The target is the competence protein ComG from Pontibacillus.

Target sequence: MFLFFNASLLQLQTGQKLTTNEKEQLHLETLFQMGNATLQQEANALQENDEKTYRFPYGTVTVEYVILASNDIQAQFTMVTSEGSKKIVNRKIYVDP

Starting nanobody, numbered sequentially like the target: QVQLQESGGGSVQAGGSLRLSCVASGSRLRISNMDWYRQAPGKQRELVAGILSRGGSWYGDFVKGRFTISRDNAKNTVYLQMDSLKPEDTAVYYCAATPFGLSANSPDYWGHGTQVTVSS

The predicted pose of the binder on its target:
């Protein structure tokens, strides 16, 4: 996933023409990476199961998360671009003791 | 395992209102996302609105404040209040649900759809 993300960003940066669908997939992946990173930065401070919404220039990331018995976090990310593309990604976020 | 049943579709004059309902049943999984999509003849299906269990919601850009999604978790029901309807809103409206914890590769559950027709 990370290697695919970097390759796709390089294609955009070099000016290669992308279809509308390819641009939307890049936006969805970028939204996920930003939302995941933001939640990971907050992970040690999360105390209860909840939802968060992160707003970015080209879309939003809404996260429903559950704090596990291990204090790790099970998170479901919903990415929606400004154009209406949607993707759902589930991740377990490990929290250092 | 999740069965979705839409209701509330019908015909209305431009400027009118309709309220769609979708009831989810048959699941022991916690339902996370409940969404409305629409599809007009010859067009691709597009996201109308979606909502999480605590009320976090999103709307397609074409909605422009005209529709409101809401959810009653006790009834496993999502609602779409559609106001200021335009002929362009004519489509089949589908309810969709995503249980918590399933990957993006798991199938979403879909209803059969309900027709909305807006006359000039």
């Amino acid at each position: 996933m990370f290697l695919f993300f970097n390759a796709s960003l390089l294609q955009l940066q070099t000016g290669q023409k992308l279809t509308t669908n390819e641009k939307e997939q890049l936006h969805l992946e970028t939204l996920f990476q930003m939302g995941n990173a933001t939640l990971q930065q907050e992970a040690n401070a999360l105390q209860e199961n909840d939802e968060k919404t992160y707003r970015f220039p080209y879309g939003t990331v809404t996260v429903e998360y559950v704090i596990l018995a291990s204090n790790d976090i099970q998170a479901q990310f919903t990415m929606v671009t400004s154009e209406g593309s949607k993707k759902i990604v589930n991740r377990k976020i490990y929290v250092d003791p | 395992q999740v069965q979705l049943q839409e209701s509330g579709g019908g015909s209305v004059q431009a400027g009118g209102s309709l309220r769609l309902s979708c009831v989810a049943s048959g699941s022991r999984l916690r339902i996370s996302n409940m969404d409305w999509y629409r599809q007009a003849p010859g067009k691709q299906r597009e996201l109308v609105a979606g909502i999480l269990s605590r009320g976090g919601s999103w709307y397609g850009d074409f909605v422009k404040g005209r529709f409101t999604i809401s959810r009653d978790n006790a009834k496993n029901t999502v609602y779409l209040q559609m106001d200021s309807l335009k002929p362009e809103d004519t489509a089949v409206y589908y309810c969709a649900a995503t249980p918590f914890g399933l990957s993006a590769n798991s199938p979403d559950y879909w209803g059969h759809g309900t027709q909305v027709t807006v006359s000039s």

All the structures here are computed, and every effect on binding is a prediction drawn from them rather than a measurement.

We began with S53T, in the binder's CDR2, and this mutant ranked about level with the starting design. Serine had hydrogen-bonded to the target's E64 and, through its backbone, to the target's E51. Threonine kept the hydroxyl and both interactions, so its extra methyl group apparently neither helped nor got in the way. The starting design remained our reference, the running best on which each new mutant was built.

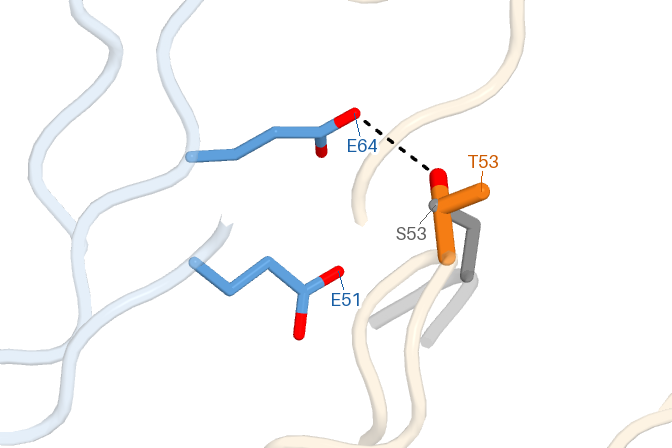
S53T is shown near the target's E51 and E64, with the old side chain in gray, the new one in orange and target residues in blue. Throughout, dashed lines are the polar contacts of just the one model drawn; the description keeps to bonds found in a majority of the models.

Moving to CDR1, S32R scored far below the reference. The binder's S32 had formed hydrogen bonds with E64 and Q76, on neighboring strands of the target. You might expect arginine to pair well with that glutamate, but the mutant could not be placed on the target with confidence. Perhaps a site that suited a short hydroxyl had no room for so long a side chain. We kept the serine.

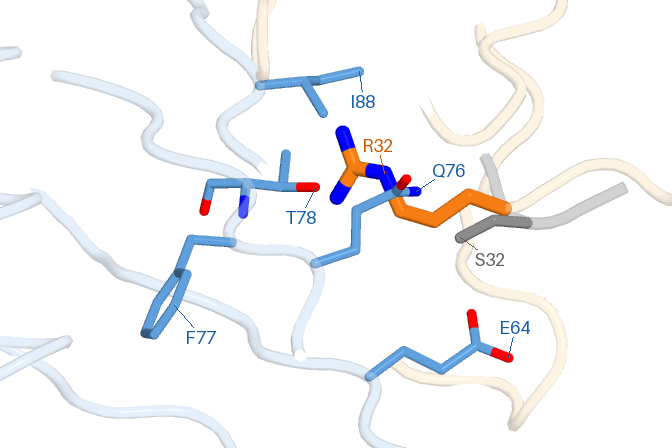
S32R is laid onto the earlier design's pose, beside the target's E64, Q76, F77, T78 and I88.

F100H, in CDR3, was predicted to be severely damaging. The phenylalanine had rested against the target's E64, V66, Q74 and Q76, and with histidine no reliable binding pose emerged. That patch sounds mostly polar, but glutamate and glutamine have hydrocarbon stems that can join a valine in supporting a ring. A smaller, more polar ring probably served that surface less well, and F100 stayed.

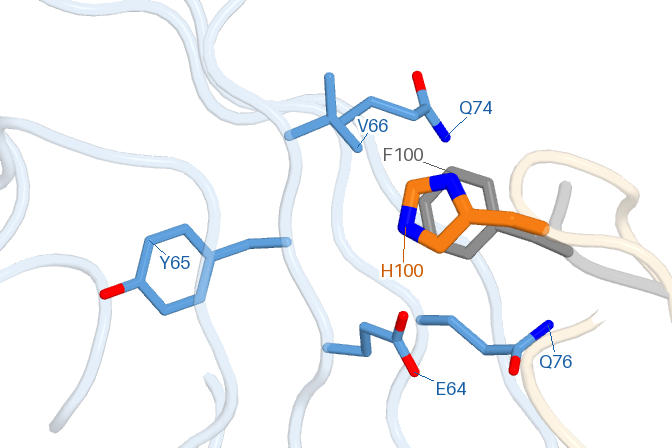
F100H is shown with the target's E64, Y65, V66, Q74 and Q76.

Two residues along, L102N was predicted to bind more tightly. Leucine had made a backbone hydrogen bond to the target's N90, and asparagine made the same one, so the contacts did not explain the gain. One possibility is that a neutral polar side chain was more comfortable here than a greasy one with little to pack against. This mutant became the reference.

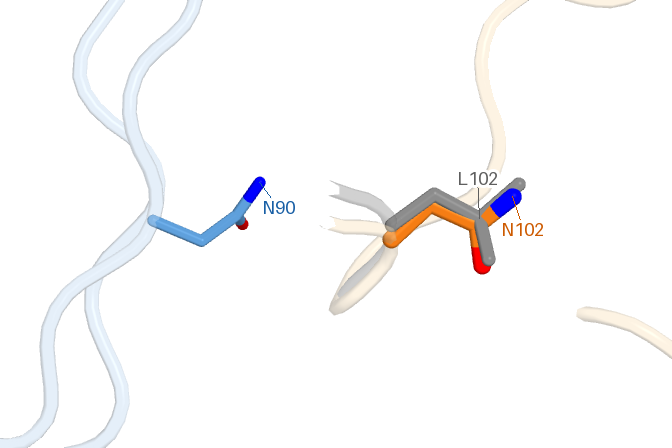
L102N is shown beside the target's N90.

Next door in CDR3, S103F ranked far worse than the new reference. The serine had only grazed the target's N90, which might suggest space to fill. With phenylalanine, however, the modeled complex became too uncertain to read. A light contact need not mean an empty pocket, and the ring may have crowded the target or disturbed the loop. The mutation was dropped.

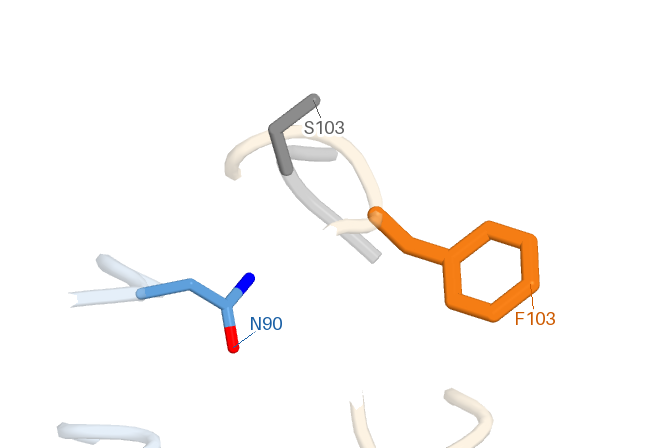
S103F is shown beside the target's N90.

We then combined S32D in CDR1 with T98N and G101I in CDR3, and the mutant scored far below the reference. On the target, the binder's S32 had hydrogen-bonded to E64 and Q76, T98 had packed against I88, and G101 had brushed Q76 and N90. No trustworthy pose remained for comparison. Aspartate could have repelled E64, asparagine lacked threonine's methyl group, and isoleucine added bulk where there had been no side chain. Any of these could have contributed, and none was kept.

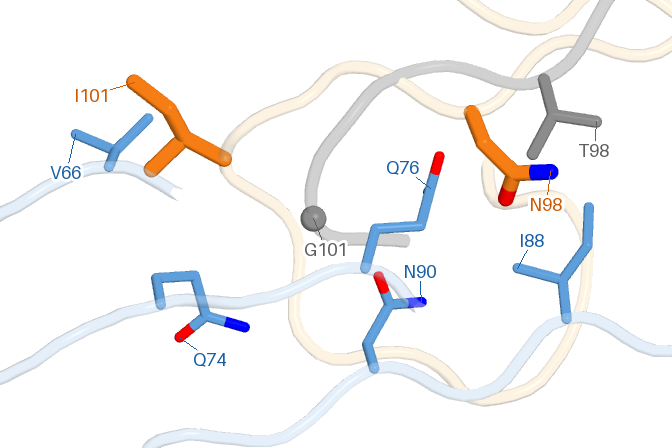
G101I and T98N are shown with the target's V66, Q74, Q76, I88 and N90.

Back at position 103, S103T was predicted to bind more weakly. Like serine, threonine made only glancing contact with the target's N90. The differences lay elsewhere: the binder's F100 picked up packing against the target's Y65, while the binder's W58 lost its contact with the target's T62. This hinted that even an added methyl group could shift how the nanobody sat. Taken with the phenylalanine result, it suggested a position with little tolerance for bulk, and we retained serine.

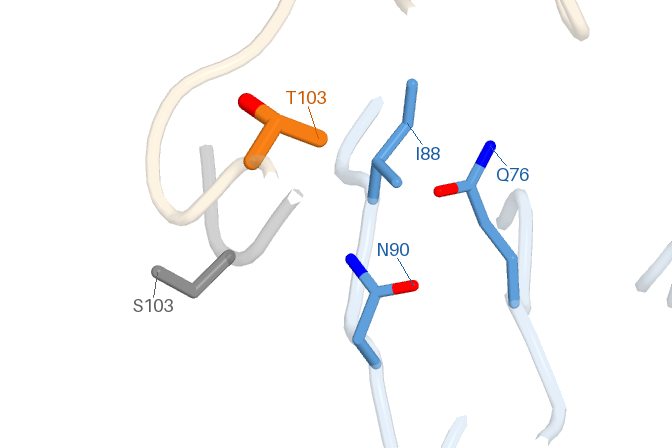
S103T is shown with the target's Q76, I88 and N90.

A104G, also in CDR3, was predicted to be advantageous. Alanine had scarcely reached the target's I88, whereas glycine formed a hydrogen bond with it, main chain to main chain. I88 lies in a strand, and glycine can adopt backbone angles that are difficult for other residues. Removing the methyl group plausibly let the loop settle against that strand. The reference now carried both L102N and A104G.

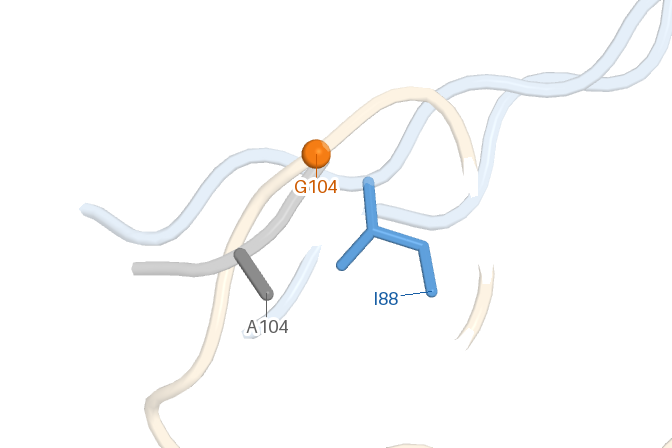
A104G is shown beside the target's I88.

The combination of G55H in CDR2 with T98Y and N102K in CDR3 ranked far worse. In the reference, the binder's G55 backbone had bonded to the target's E51, T98 had leaned on I88, and the N102 backbone had bonded to Q76 and N90. The mutant gave no dependable pose. All three replacements were larger, and the lysine added a charge, so crowding or altered loop shapes were reasonable suspects. We could not separate their effects, and the reference stood.

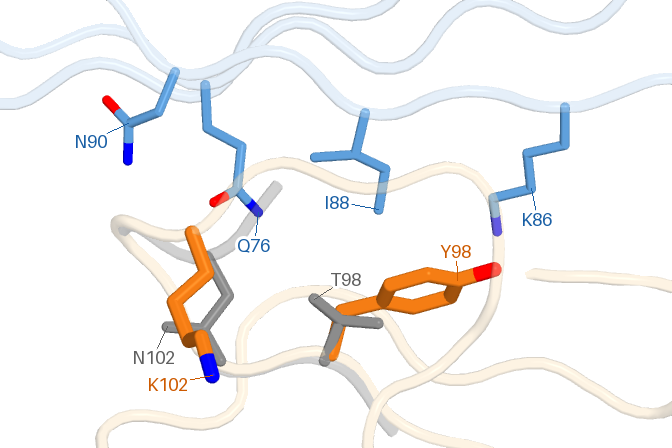
N102K and T98Y are shown with the target's Q76, K86, I88 and N90.

T98Q, F100I and N105D, all in CDR3, were together predicted to be highly damaging. The original residues had each provided packing: T98 against the target's I88, F100 across the patch around V66, and N105 against K87. How the mutant would sit was left unresolved. Isoleucine preserved hydrophobicity but not the flat ring, which may have mattered, and any attraction between the new aspartate and K87 was not enough to rescue the set. We discarded it without being able to blame one mutation.

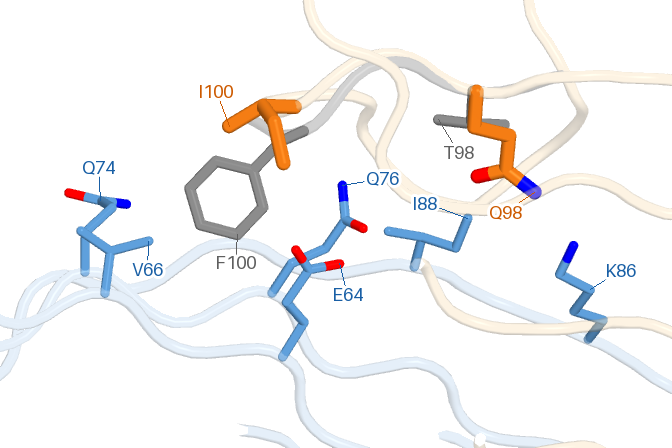
F100I and T98Q are laid onto the earlier design's pose, with the target's E64, V66, Q74, Q76, K86 and I88.

Returning to CDR3 position 102, N102D scored below the reference. Asparagine had made backbone hydrogen bonds to the target's Q76 and N90, and aspartate held only the one to N90. Elsewhere in the binder, G101 gained a backbone bond to Q76 while P99 lost its own, and the framework residue L47 came away from the target's V80. Since the two side chains are nearly the same shape, the charge or the loss of the amide donor probably unsettled the loop. Neutral, polar asparagine had now outranked both leucine and aspartate, and it stayed.

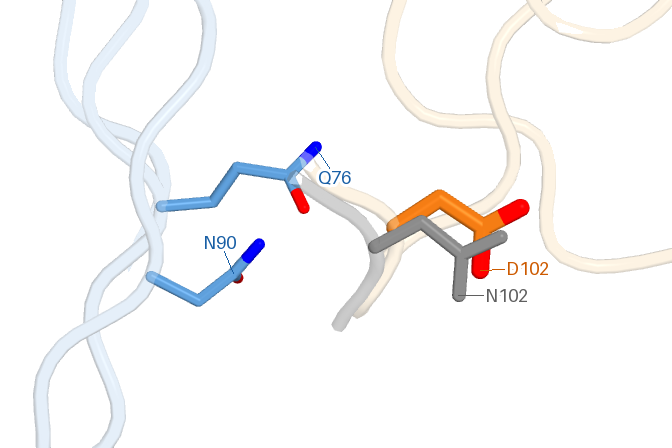
N102D is shown with the target's Q76 and N90.

With N33I in CDR1, W58E in CDR2 and N105G in CDR3, the nanobody was predicted to bind far more weakly. The binder's N33 had hydrogen-bonded to the target's T78 and K86, whereas isoleucine simply packed against T78 and I88. W58 had covered the target's T62, T78 and V80, but glutamate hardly reached T62. Position 105 traded packing on K87 for a main-chain bond with I88.

The changes spread further. The binder's R54 gained a salt bridge to the target's D50, and G101 gained a backbone bond to Q76, but P99 lost its bond to Q76, and both G101 and S103 lost theirs to N90. The new interactions apparently could not make up for the lost ones, though no single mutation could be held responsible. None was carried forward.

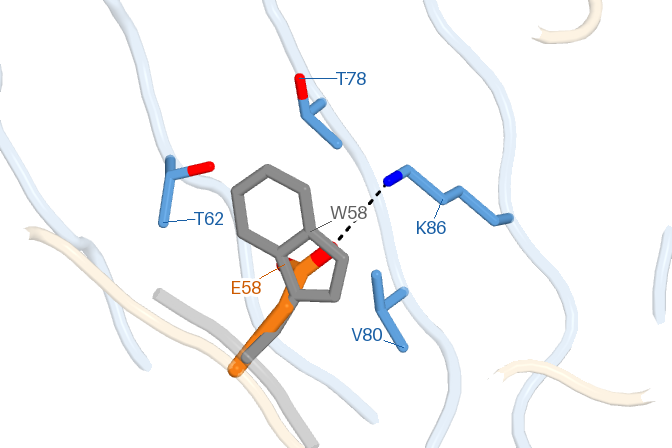
W58E is shown with the target's T62, T78, V80 and K86.

W58V on its own ranked worse than the reference. Where the CDR2 tryptophan had spanned the target's T62, T78 and V80, valine touched T60 and V80. The binder's N33 also lost its hydrogen bond to the target's K86, while the salt bridge from R54 to the target's D50 appeared again. Valine was hydrophobic but probably too small to cover this stretch of sheet, a reading that also fitted the sparse contact made by glutamate. We kept the tryptophan.

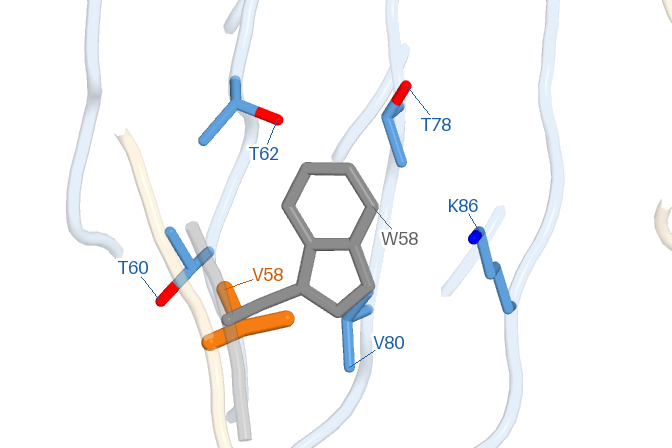
W58V is shown with the target's T60, T62, T78, V80 and K86.

A mutant carrying G56D in CDR2 and F100Y and G101V in CDR3 scored far below the reference. The binder's G56 and G101 had made backbone hydrogen bonds to the target's E51 and N90, respectively, and F100 had occupied its patch around V66. The new complex could not be modeled with any assurance. Aspartate may have been repelled by E51, and valine may have restricted CDR3. Tyrosine was not tested alone, so its added hydroxyl could not be judged. The reference was unchanged.

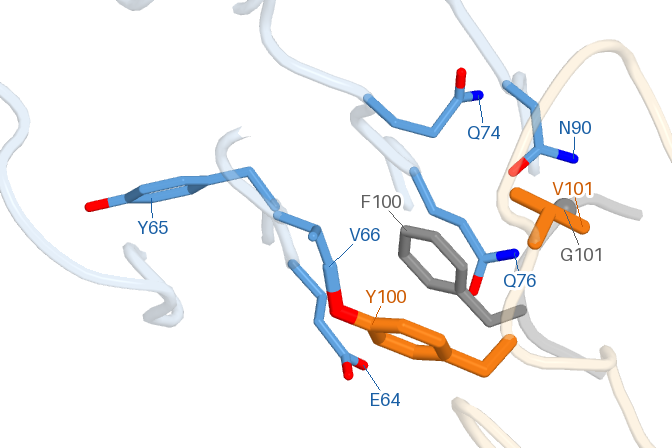
F100Y and G101V are shown with the target's E64, Y65, V66, Q74, Q76 and N90.

Farther along CDR3, S106T was predicted to be tolerated, with essentially no change in rank. Neither serine nor threonine made a lasting contact with the target. The same substitution had been costly at position 103, so the difference presumably lay in how close each position sat to the interface. With nothing gained, the reference stayed as it was.

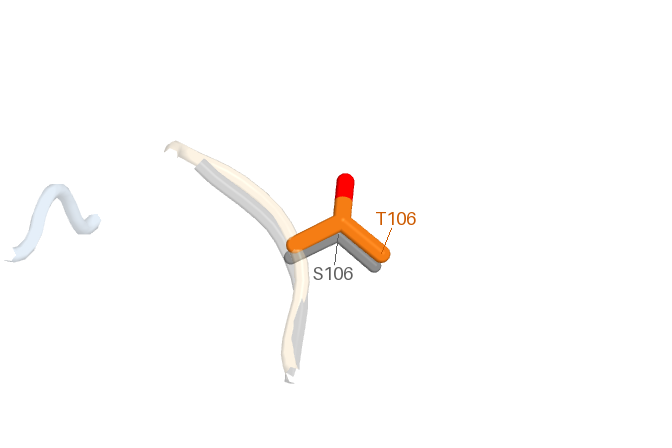
S106T is shown with no target residue near enough to be drawn.

We next put S53T and G56S in CDR2 together with S106T in CDR3, and this mutant scored above the reference. Glycine 56 had offered only a backbone hydrogen bond to the target's E51. Serine kept that bond, added hydrogen bonding from its side chain and packed against the glutamate. The binder's T53 retained the backbone bond to E51 and also bonded to the target's E64, which S53 had not done in this reference. T106 remained out of contact.

Both threonine mutations had been neutral alone, so G56S was the likeliest contributor, with a hydroxyl well suited to a carboxylate. But it was never isolated, and S53T had been tested on an earlier background, so the gain belonged to the set. All three entered the reference.

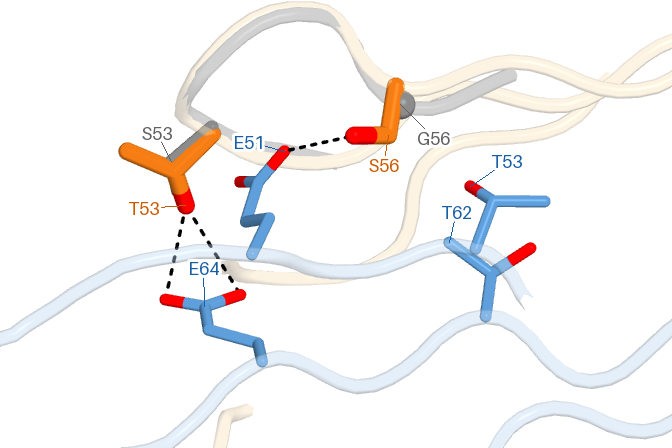
G56S and S53T are shown with the target's E51, T53, T62 and E64.

N33D in CDR1, S56D in CDR2 and F100L in CDR3 were jointly predicted to bind much more weakly. The binder's N33 had bonded to the target's T78 and K86 and packed against I88, S56 had engaged E51, and F100 had lain across E64, V66, Q74 and Q76. No convincing pose survived the replacements. Aspartate at 56 exchanged a hydrogen-bond donor for a charge like that of E51, aspartate at 33 removed another donor, and leucine gave up the aromatic face. Each was a plausible liability, and we kept none of them.

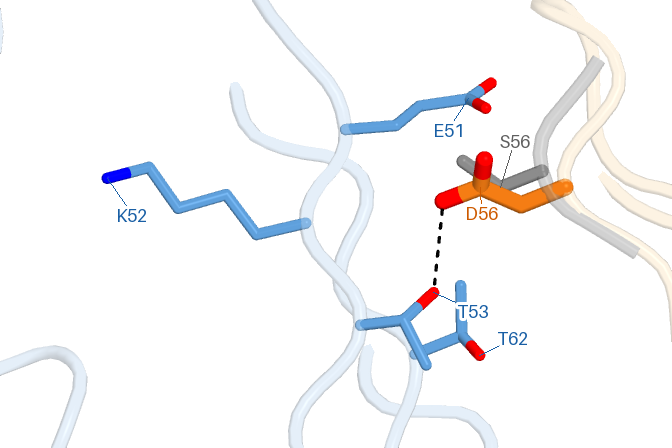
S56D is shown with the target's E51, K52, T53 and T62.

The best design overall therefore carried S53T, G56S, L102N, A104G and S106T. It ranked far better than the starting nanobody, and its interface was predicted with confidence.

Final sequence: QVQLQESGGGSVQAGGSLRLSCVASGSRLRISNMDWYRQAPGKQRELVAGILTRGSSWYGDFVKGRFTISRDNAKNTVYLQMDSLKPEDTAVYYCAATPFGNSGNTPDYWGHGTQVTVSS

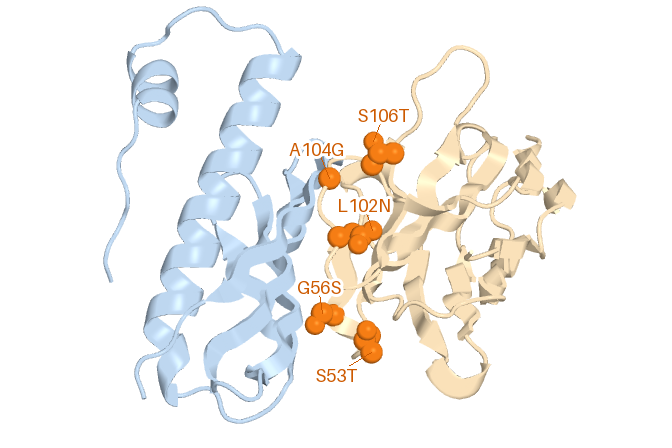
The whole final complex is shown with the target in pale blue, the binder in pale orange and the side chains that differ from the start as orange spheres.

So what did this target want from a binder? The predictions favored broad aromatic side chains lying across its strands: the binder's F100 over E64, V66, Q74 and Q76, and W58 over T62, T78 and V80. Around these, they favored small, neutral hydrogen-bonding residues, with S32 facing the target's Q76, N33 facing T78 and K86, serine or threonine at 53 near E64, and probably serine at 56 against E51. The binder's D35 paired with the target's K86, and L47, L52 and R54 added packing, though these were never varied.

In CDR3, the predictions favored a compact stretch whose backbone could reach the target's I88 and N90, with neutral asparagine at 102, serine at 103 and glycine at 104. G101, T98 and N105 also made contacts, but were only changed in combinations, while position 106 accepted either serine or threonine. The predictions argued against replacing the aromatic anchors with smaller residues, adding bulk at 32 or 103, and placing a negative charge at 102. Less certainly, they also argued against acidic side chains beside the target's E51 and E64.